Editing an antibody against a HigB family toxin

The target was a HigB family toxin from Truepera, part of a type II toxin-antitoxin system. The site included its N-terminal residues and the helix after them, part of another helix, and several strands with their neighboring loops.

Target sequence: MNVVAPRTLRAFWEKHPHAETPLRDWLKLMQGSSFTNFSKLREVFPSADYVAAQELSIFNIGGNKYRLVTFIRYTSQTVFIKRVMTHAEYTRWNAQRRP

The binder was an antibody Fv with a heavy chain (HC) and a light chain (LC), each numbered sequentially.

Starting design: VH: QVQLQQPGAELVKPGASVKLSCKASGYTFTYYAMNWVKQRPGQGLEWIGNITPEFGRINYNERFKSKATLTVDTSSSTAYMQLSSLTSDDSAVYYCARTSEDVEGIDYWGQGTLVTVSA VL: EIVMTQAAPSVPVTPGESVSISCRSSKSLLSGNGNNYLYWFLQRPGQSPQLLIYRASNRFSGVPDRFSGSGSGTAFTLRISRVEAEDVGVYYCLQDLELPYTFGAGTKLELK

Here is the predicted structure of the unmutated complex.
């Protein structure tokens, strides 16, 4: 899949060095894959969450330490990086965005 | 300032191949997908395909899959499209255009390269 | 493959008037996130296309506010108020919701 804006990942692991390896592993796996839907994505990323209202796919990175929020357009095979956060930042962000 | 630099023209013989270049500046080349678009004189636009520079992920329009080959050189921030087995139907302007996160689609275009296949 | 239709091949306009250009898609371009993946480009004579409107209704950086986009699903409109001489060219709609990306045939704006 085409991953747009991996700069966001690099900016994050420059501040959070322990995130680099798991984010690079995620990036390589995503770029090497051709998922057709979220079900197929969850076969590879079983802990991934889907937010239907905004079509966000949320990944656990480095165990439960980091959250990667993406928009995945399966029909164009494109992944847009929206946010990368620590678990604490994600909990706050997630509470504020609830419908 | 985002710029996509393309040579203005290429004159080629039928049956030959040509490799078109698109040099990117003003942004990080490896972070954005590059698209290629064909425009025949007085005609509309056709999407040929795109490539993600990091790890070389490619999507082709099926109509161009046997005609076009997309590559990149990340060290020079340059995208390439090779067109093979040229015919007069390949005479067109060929644009490169990038996909960005900000618009979630195509934003900036090169000036285009006019390819002329002499009959 | 999504077919993009611009029914009018050309539209004549008097400078200072307003004009609307229509684009239709054979499939809904509305994503579940509420965005329509419809893009408008202007190709001035002798130039490459330039982005005007992204995701149906958002003006791209540097685009004058006389350009506006509207519509949802399968029907979209580009409106140009107070048309100027520099607005002459061919207007294309593009869908980038699904591969292959497809363009409308274009609508040429001509001054009377």
């Amino acid at each position: 899949m085409n991953v747009v804006a991996p700069r966001t990942l690099r900016a994050f692991w420059e501040k959070h060095p322990h995130a680099e390896t798991p984010l690079r592993d995620w990036l390589k796996l995503m770029q090497g894959s051709s998922f057709t839907n979220f079900s197929k994505l969850r076969e590879v990323f079983p802990s991934a969450d889907y937010v239907a209202a905004q079509e966000l796919s949320i990944f656990n990175i480095g165990g439960n330490k980091y959250r990667l929020v993406t928009f995945i357009r399966y029909t164009s095979q494109t992944v847009f990086i929206k946010r990368v956060m620590t678990h604490a930042e994600y909990t706050r962000w997630n509470a504020q965005r609830r419908p | 300032q985002v710029q996509l630099q393309q040579p203005g023209a290429e004159l080629v013989k039928p049956g030959a191949s040509v490799k078109l270049s698109c040099k990117a500046s003003g942004y990080t080349f490896t972070y954005y997908a590059m698209n290629w678009v064909k425009q025949r004189p007085g005609q509309g636009l056709e999407w040929i395909g795109n490539i993600t520079p990091e790890f070389g992920r490619i999507n082709y329009n099926e109509r161009f899959k046997s005609k076009a080959t997309l590559t990149v050189d990340t060290s020079s921030s340059t995208a390439y499209m090779q067109l093979s087995s040229l015919t007069s139907d390949d005479s067109a302007v060929y644009y490169c255009a990038r996909t960005s996160e900000d618009v979630e689609g195509i934003d900036y275009w090169g000036q285009g390269t006019l390819v002329t296949v002499s009959a | 493959e999504i077919v993009m239709t611009q029914a009018a091949p050309s539209v004549p306009v008097t400078p200072g008037e307003s004009v609307s250009i229509s684009c239709r898609s054979s499939k809904s371009l509305l994503s579940g996130n509420g965005n329509n993946y419809l893009y408008w480009f202007l190709q001035r004579p002798g130039q490459s296309p330039q982005l005007l409107i992204y995701r149906a209704s958002n003006r791209f950086s540097g685009v004058p506010d006389r350009f506006s986009g509207s519509g949802s699903g399968t029907a979209f409109t580009l409106r140009i108020s107070r048309v100027e001489a520099e607005d002459v060219g061919v207007y294309y709609c593009l869908q980038d919701l699904e591969l292959p990306y497809t363009f409308g045939a274009g609508t040429k704006l001509e001054l009377k």

All structures and effects on binding came from computational prediction, and none was measured. Each design was made from the best one so far, the baseline, and compared with it.

The first design, HC R57Y in CDR-H2, was expected to be a stronger binder. The arginine had rested against target M1 and N2 and hydrogen bonded to target S34, while the tyrosine showed only packing on M1. Those contacts did not explain the gain, though an aromatic ring may suit the methionine. HC Y57 joined the baseline.

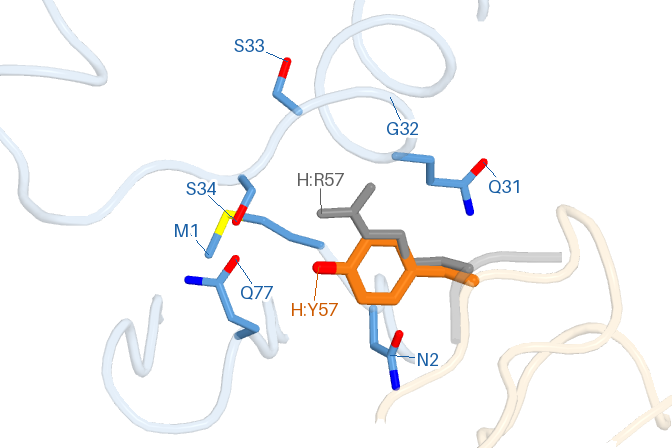
HC R57Y near target M1, N2 and S34, with the old side chain in gray, the new one in orange and target residues in blue. Each close-up shows one of several predicted models, with close polar atoms joined by dashes; some don't hold up in repeat predictions, and the text doesn't count them.

Two CDR-L3 edits, LC D96N and LC L99S, together scored far below the baseline. LC D96 had held target R73 through a salt bridge and a backbone hydrogen bond. LC L99 had made a backbone-to-backbone hydrogen bond with target T75 and packed on target S76. The edited antibody could not be placed reliably, and the loss of charge could not be separated from the loss of the leucine.

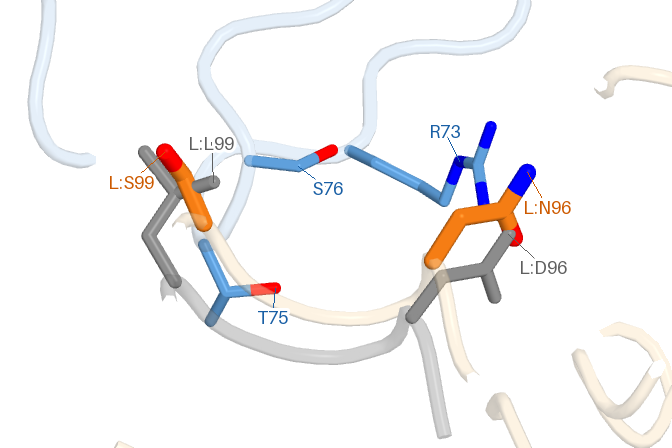
LC D96N and LC L99S beside target R73, T75 and S76.

LC N33S, in CDR-L1, was predicted to be very harmful. The asparagine had lain against target Q54 and E55, and with serine the binding arrangement became uncertain. Serine is also polar but shorter, so it may have been unable to cover that surface.

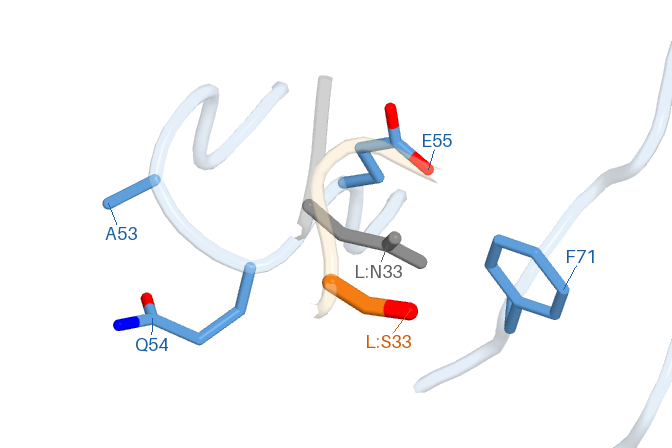
LC N33S with target Q54, E55 and F71.

Next door, LC G32H was predicted to be harmless. The glycine backbone had hydrogen bonded to target E55, and histidine packed against that glutamate instead. One contact apparently stood in for the other, and with no gain the baseline kept glycine.

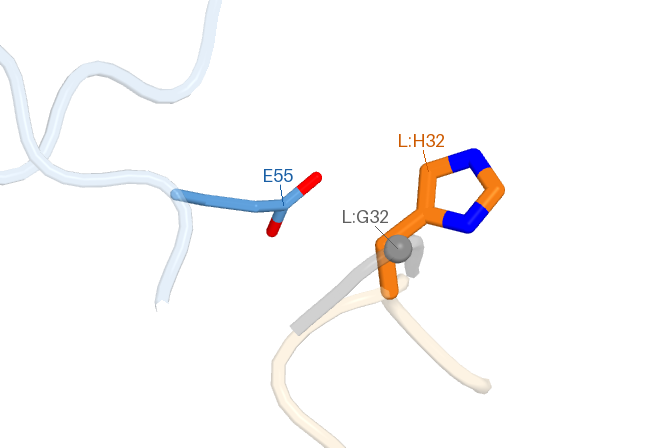
LC G32H next to target E55.

With LC L99G, the design was expected to be a much weaker binder. No dependable model of the complex emerged. Glycine could in principle still bond to the backbone of target T75, which suggested that the leucine side chain mattered, either by packing on target S76 or by holding CDR-L3 in shape.

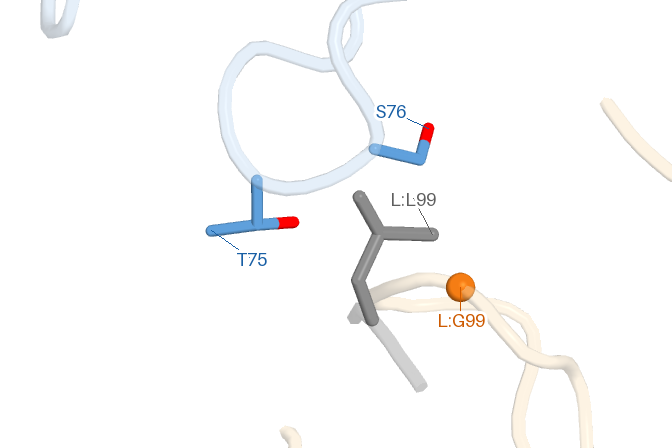
LC L99G alongside target T75 and S76.

The CDR-H1 pair HC T30L and HC A33V was superior by the score. HC T30 had only grazed target P6, and the leucine found no consistent partner. HC A33 had scarcely reached target N2, whereas the larger valine packed against it. Better filling there was a plausible cause, but the edits were not tested separately. Both were carried forward.

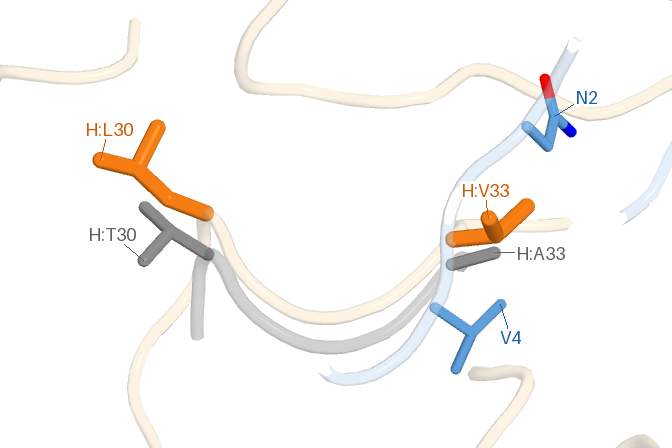
HC T30L and HC A33V, shown with target N2 and V4.

Combining HC Y57L with LC L97Y gave a design far inferior by the score. In the current baseline, HC Y57 packed on target M1 and hydrogen bonded to target S34 and Q77. Leucine, lacking a hydroxyl, merely brushed target M1, N2 and Q31. LC Y97 kept the backbone hydrogen bond to target T75. The visible losses thus lay on the HC side, although either edit could have contributed.

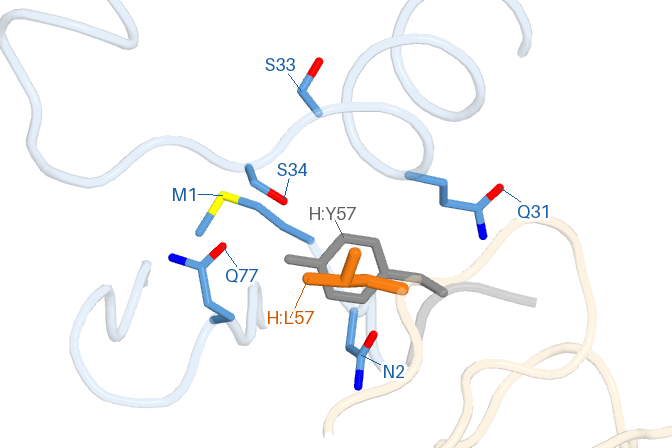
HC Y57L among target M1, N2, Q31, S34 and Q77.

LC Y37D, in CDR-L1, scored below the baseline. The tyrosine had packed on target F71 and R73, and aspartate exchanged this for a salt bridge with R73. Elsewhere, HC E101 lost a salt bridge with target R7, and LC S31 lost its hydrogen bond to target E55. The new charge pair apparently did not make up for the shorter side chain and these wider changes.

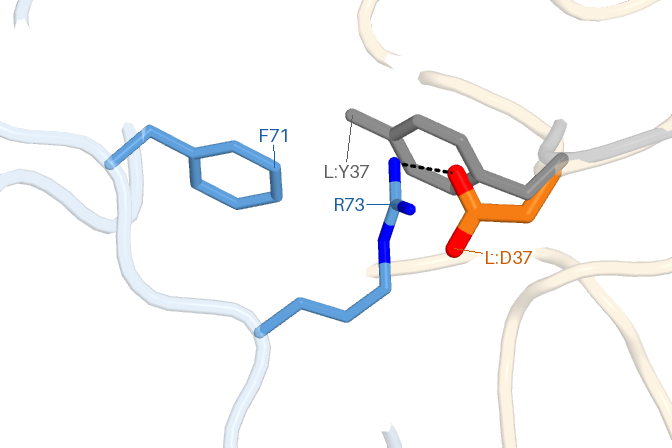
LC Y37D facing target F71 and R73.

LC L97T with LC L99T was predicted to be highly harmful. Both leucines had used their backbones to bond to target T75, and LC L99 had also touched target S76. With the threonines, the prediction did not settle on a trustworthy complex. Their branching near the backbone might have distorted the loop. Neither edit could be blamed alone, but the result fit a need for leucine's bulk at LC 99.

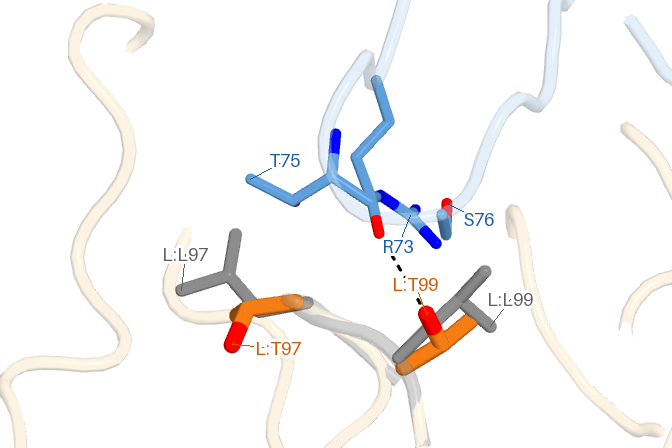
LC L97T and LC L99T near target R73, T75 and S76.

HC V33L scored level with the baseline. Leucine kept the packing on target N2 and also reached target V4, while LC L97 gained contact with target R73. However, target R7 lost its hydrogen bond with HC Y32 and its salt bridge with HC E101. The gains and losses seemed to cancel, and valine stayed.

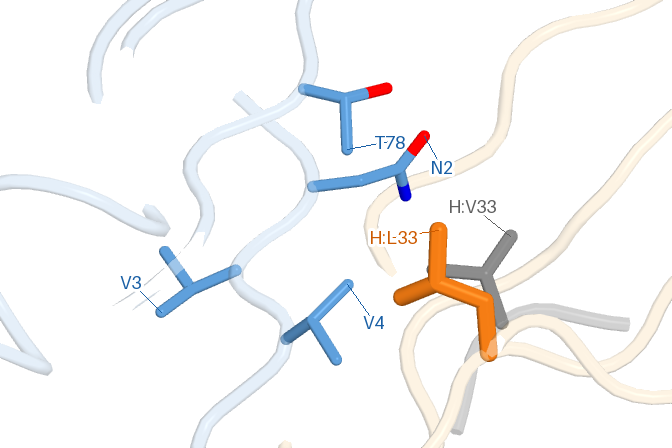
HC V33L against target N2 and V4.

LC Y101E, in CDR-L3, was expected to make a far weaker binder. The tyrosine had leaned on target S76, and glutamate left the antibody's position in doubt. Replacing a broad ring with a charge may have removed support for both the target loop and CDR-L3.

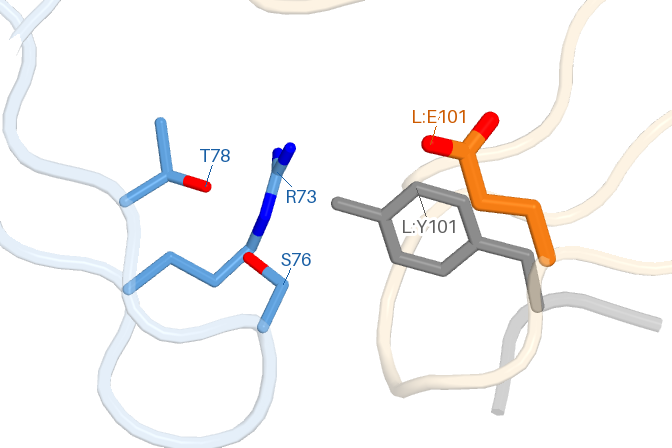
LC Y101E with target R73, S76 and T78.

In CDR-H3, HC E101D was predicted to be helpful. The glutamate had packed on target A5 and F80 and formed a salt bridge with target R7. Aspartate gave up F80 but kept the others. Nearby, HC Y31 gained packing on target R10 and HC E54 formed a salt bridge with it, while LC L97 met target R73. The shorter acid may have let the antibody sit better against the helix, and it entered the baseline.

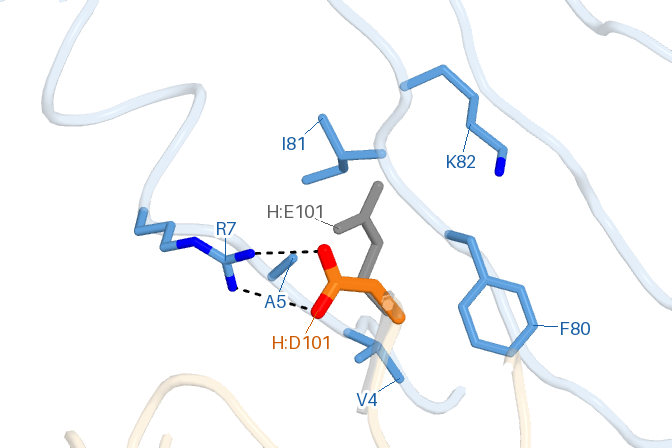
HC E101D beside target A5, R7 and F80.

LC S31H, in CDR-L1, was neither superior nor inferior by the score. Serine had hydrogen bonded to target E55, while histidine packed on target E55 and F71. The backbone bond from LC G32 to that glutamate also disappeared. Packing again seemed an even trade for hydrogen bonding here, and serine was retained.

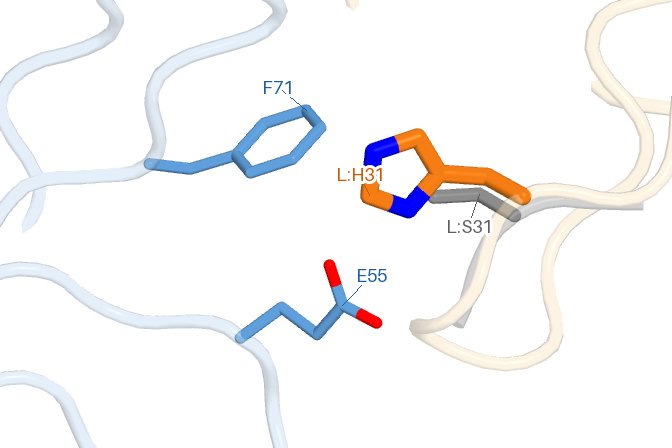
LC S31H near target E55 and F71.

The design with HC V33N scored far below the baseline. Valine by then packed on both target N2 and V4, but asparagine reached only N2. HC Y57 also lost contact with target N2, and HC T99 with target F80. Since leucine had been tolerated, this spot probably preferred a nonpolar side chain to an amide that needs hydrogen bonding partners.

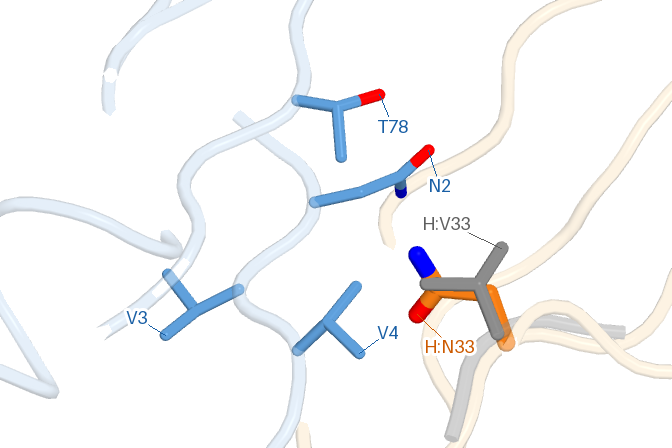
HC V33N with target N2, V3 and V4.

HC Y31D, in CDR-H1, was expected to be a much stronger binder. The tyrosine had bonded backbone to backbone with target A5 and packed on target P6, R7 and R10. Aspartate kept the A5 bond and the packing on P6 and R7, and added a hydrogen bond to the R7 backbone and a salt bridge with R10. An acid likely suited the start of this helix, where backbone NH groups and arginines both favor negative charge.

Elsewhere, HC T52 gained a hydrogen bond to the backbone of target V3, and HC D101 packed on target V4. HC Y32 lost its bond to target R7, and HC E54 its salt bridge with target R10. The aspartate was carried forward.

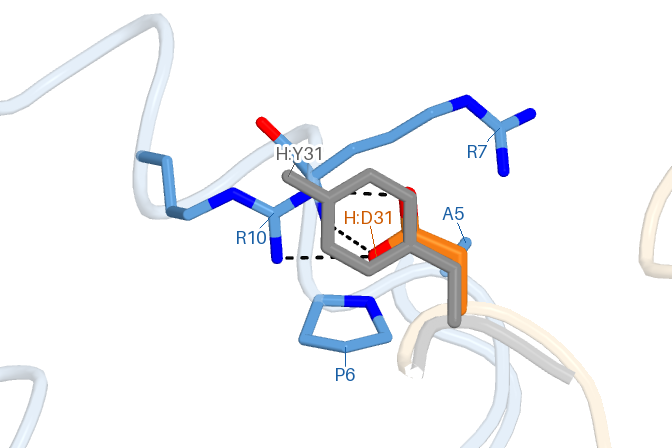
HC Y31D against target A5, P6, R7 and R10.

LC Y37R scored about the same as the baseline. The tyrosine's packing on target F71 and R73 gave way to a positive charge close to R73, and HC E104 lost its backbone hydrogen bond to that residue. These contacts did not explain the tolerance. Given the poorer result with aspartate, size may have mattered more than charge here. Tyrosine remained.

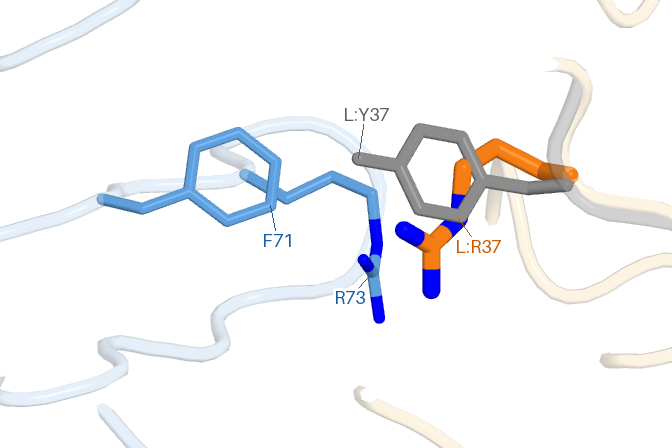
LC Y37R next to target F71 and R73.

The best design overall carried HC T30L, Y31D, A33V, R57Y and E101D, with the LC unchanged. It was expected to be a much stronger binder than the start, and its interface was modelled with confidence.

Final design: VH: QVQLQQPGAELVKPGASVKLSCKASGYTFLDYVMNWVKQRPGQGLEWIGNITPEFGYINYNERFKSKATLTVDTSSSTAYMQLSSLTSDDSAVYYCARTSDDVEGIDYWGQGTLVTVSA VL: EIVMTQAAPSVPVTPGESVSISCRSSKSLLSGNGNNYLYWFLQRPGQSPQLLIYRASNRFSGVPDRFSGSGSGTAFTLRISRVEAEDVGVYYCLQDLELPYTFGAGTKLELK

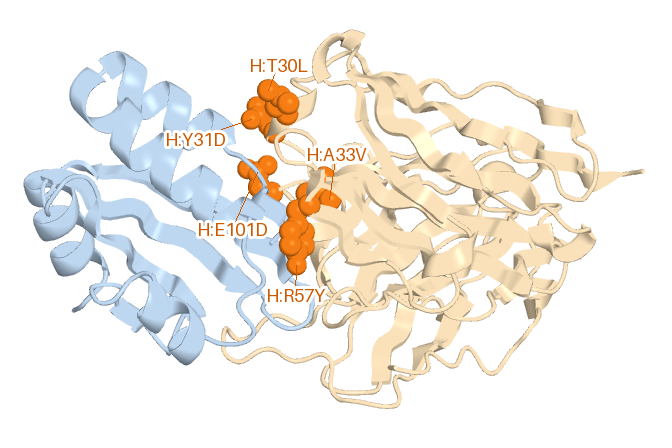
The whole final complex, with the target in pale blue, the binder in pale orange and side chains that differ from the start as orange spheres.

Against this target, the predictions favored short acids at HC 31 and HC 101, facing target R10 and R7. They favored valine or leucine at HC 33, over target N2 and V4, and tyrosine at HC 57, beside target M1, S34 and Q77. The final model also relied on untested positions: HC N50, T52 and N59 hydrogen bonded to target N2, and HC E104 paired with target K82.

On the LC, the predictions favored keeping N33 against target Q54 and E55, a large side chain at position 37, and L99 and Y101 against target S76. LC D96 paired with target R73 and was worth preserving, though never edited alone. LC 31 and 32 each accepted histidine without benefit. The changes to avoid were asparagine at HC 33, smaller side chains at LC 33 or LC 99, and acids at LC 37 or LC 101, even where a new salt bridge looked attractive.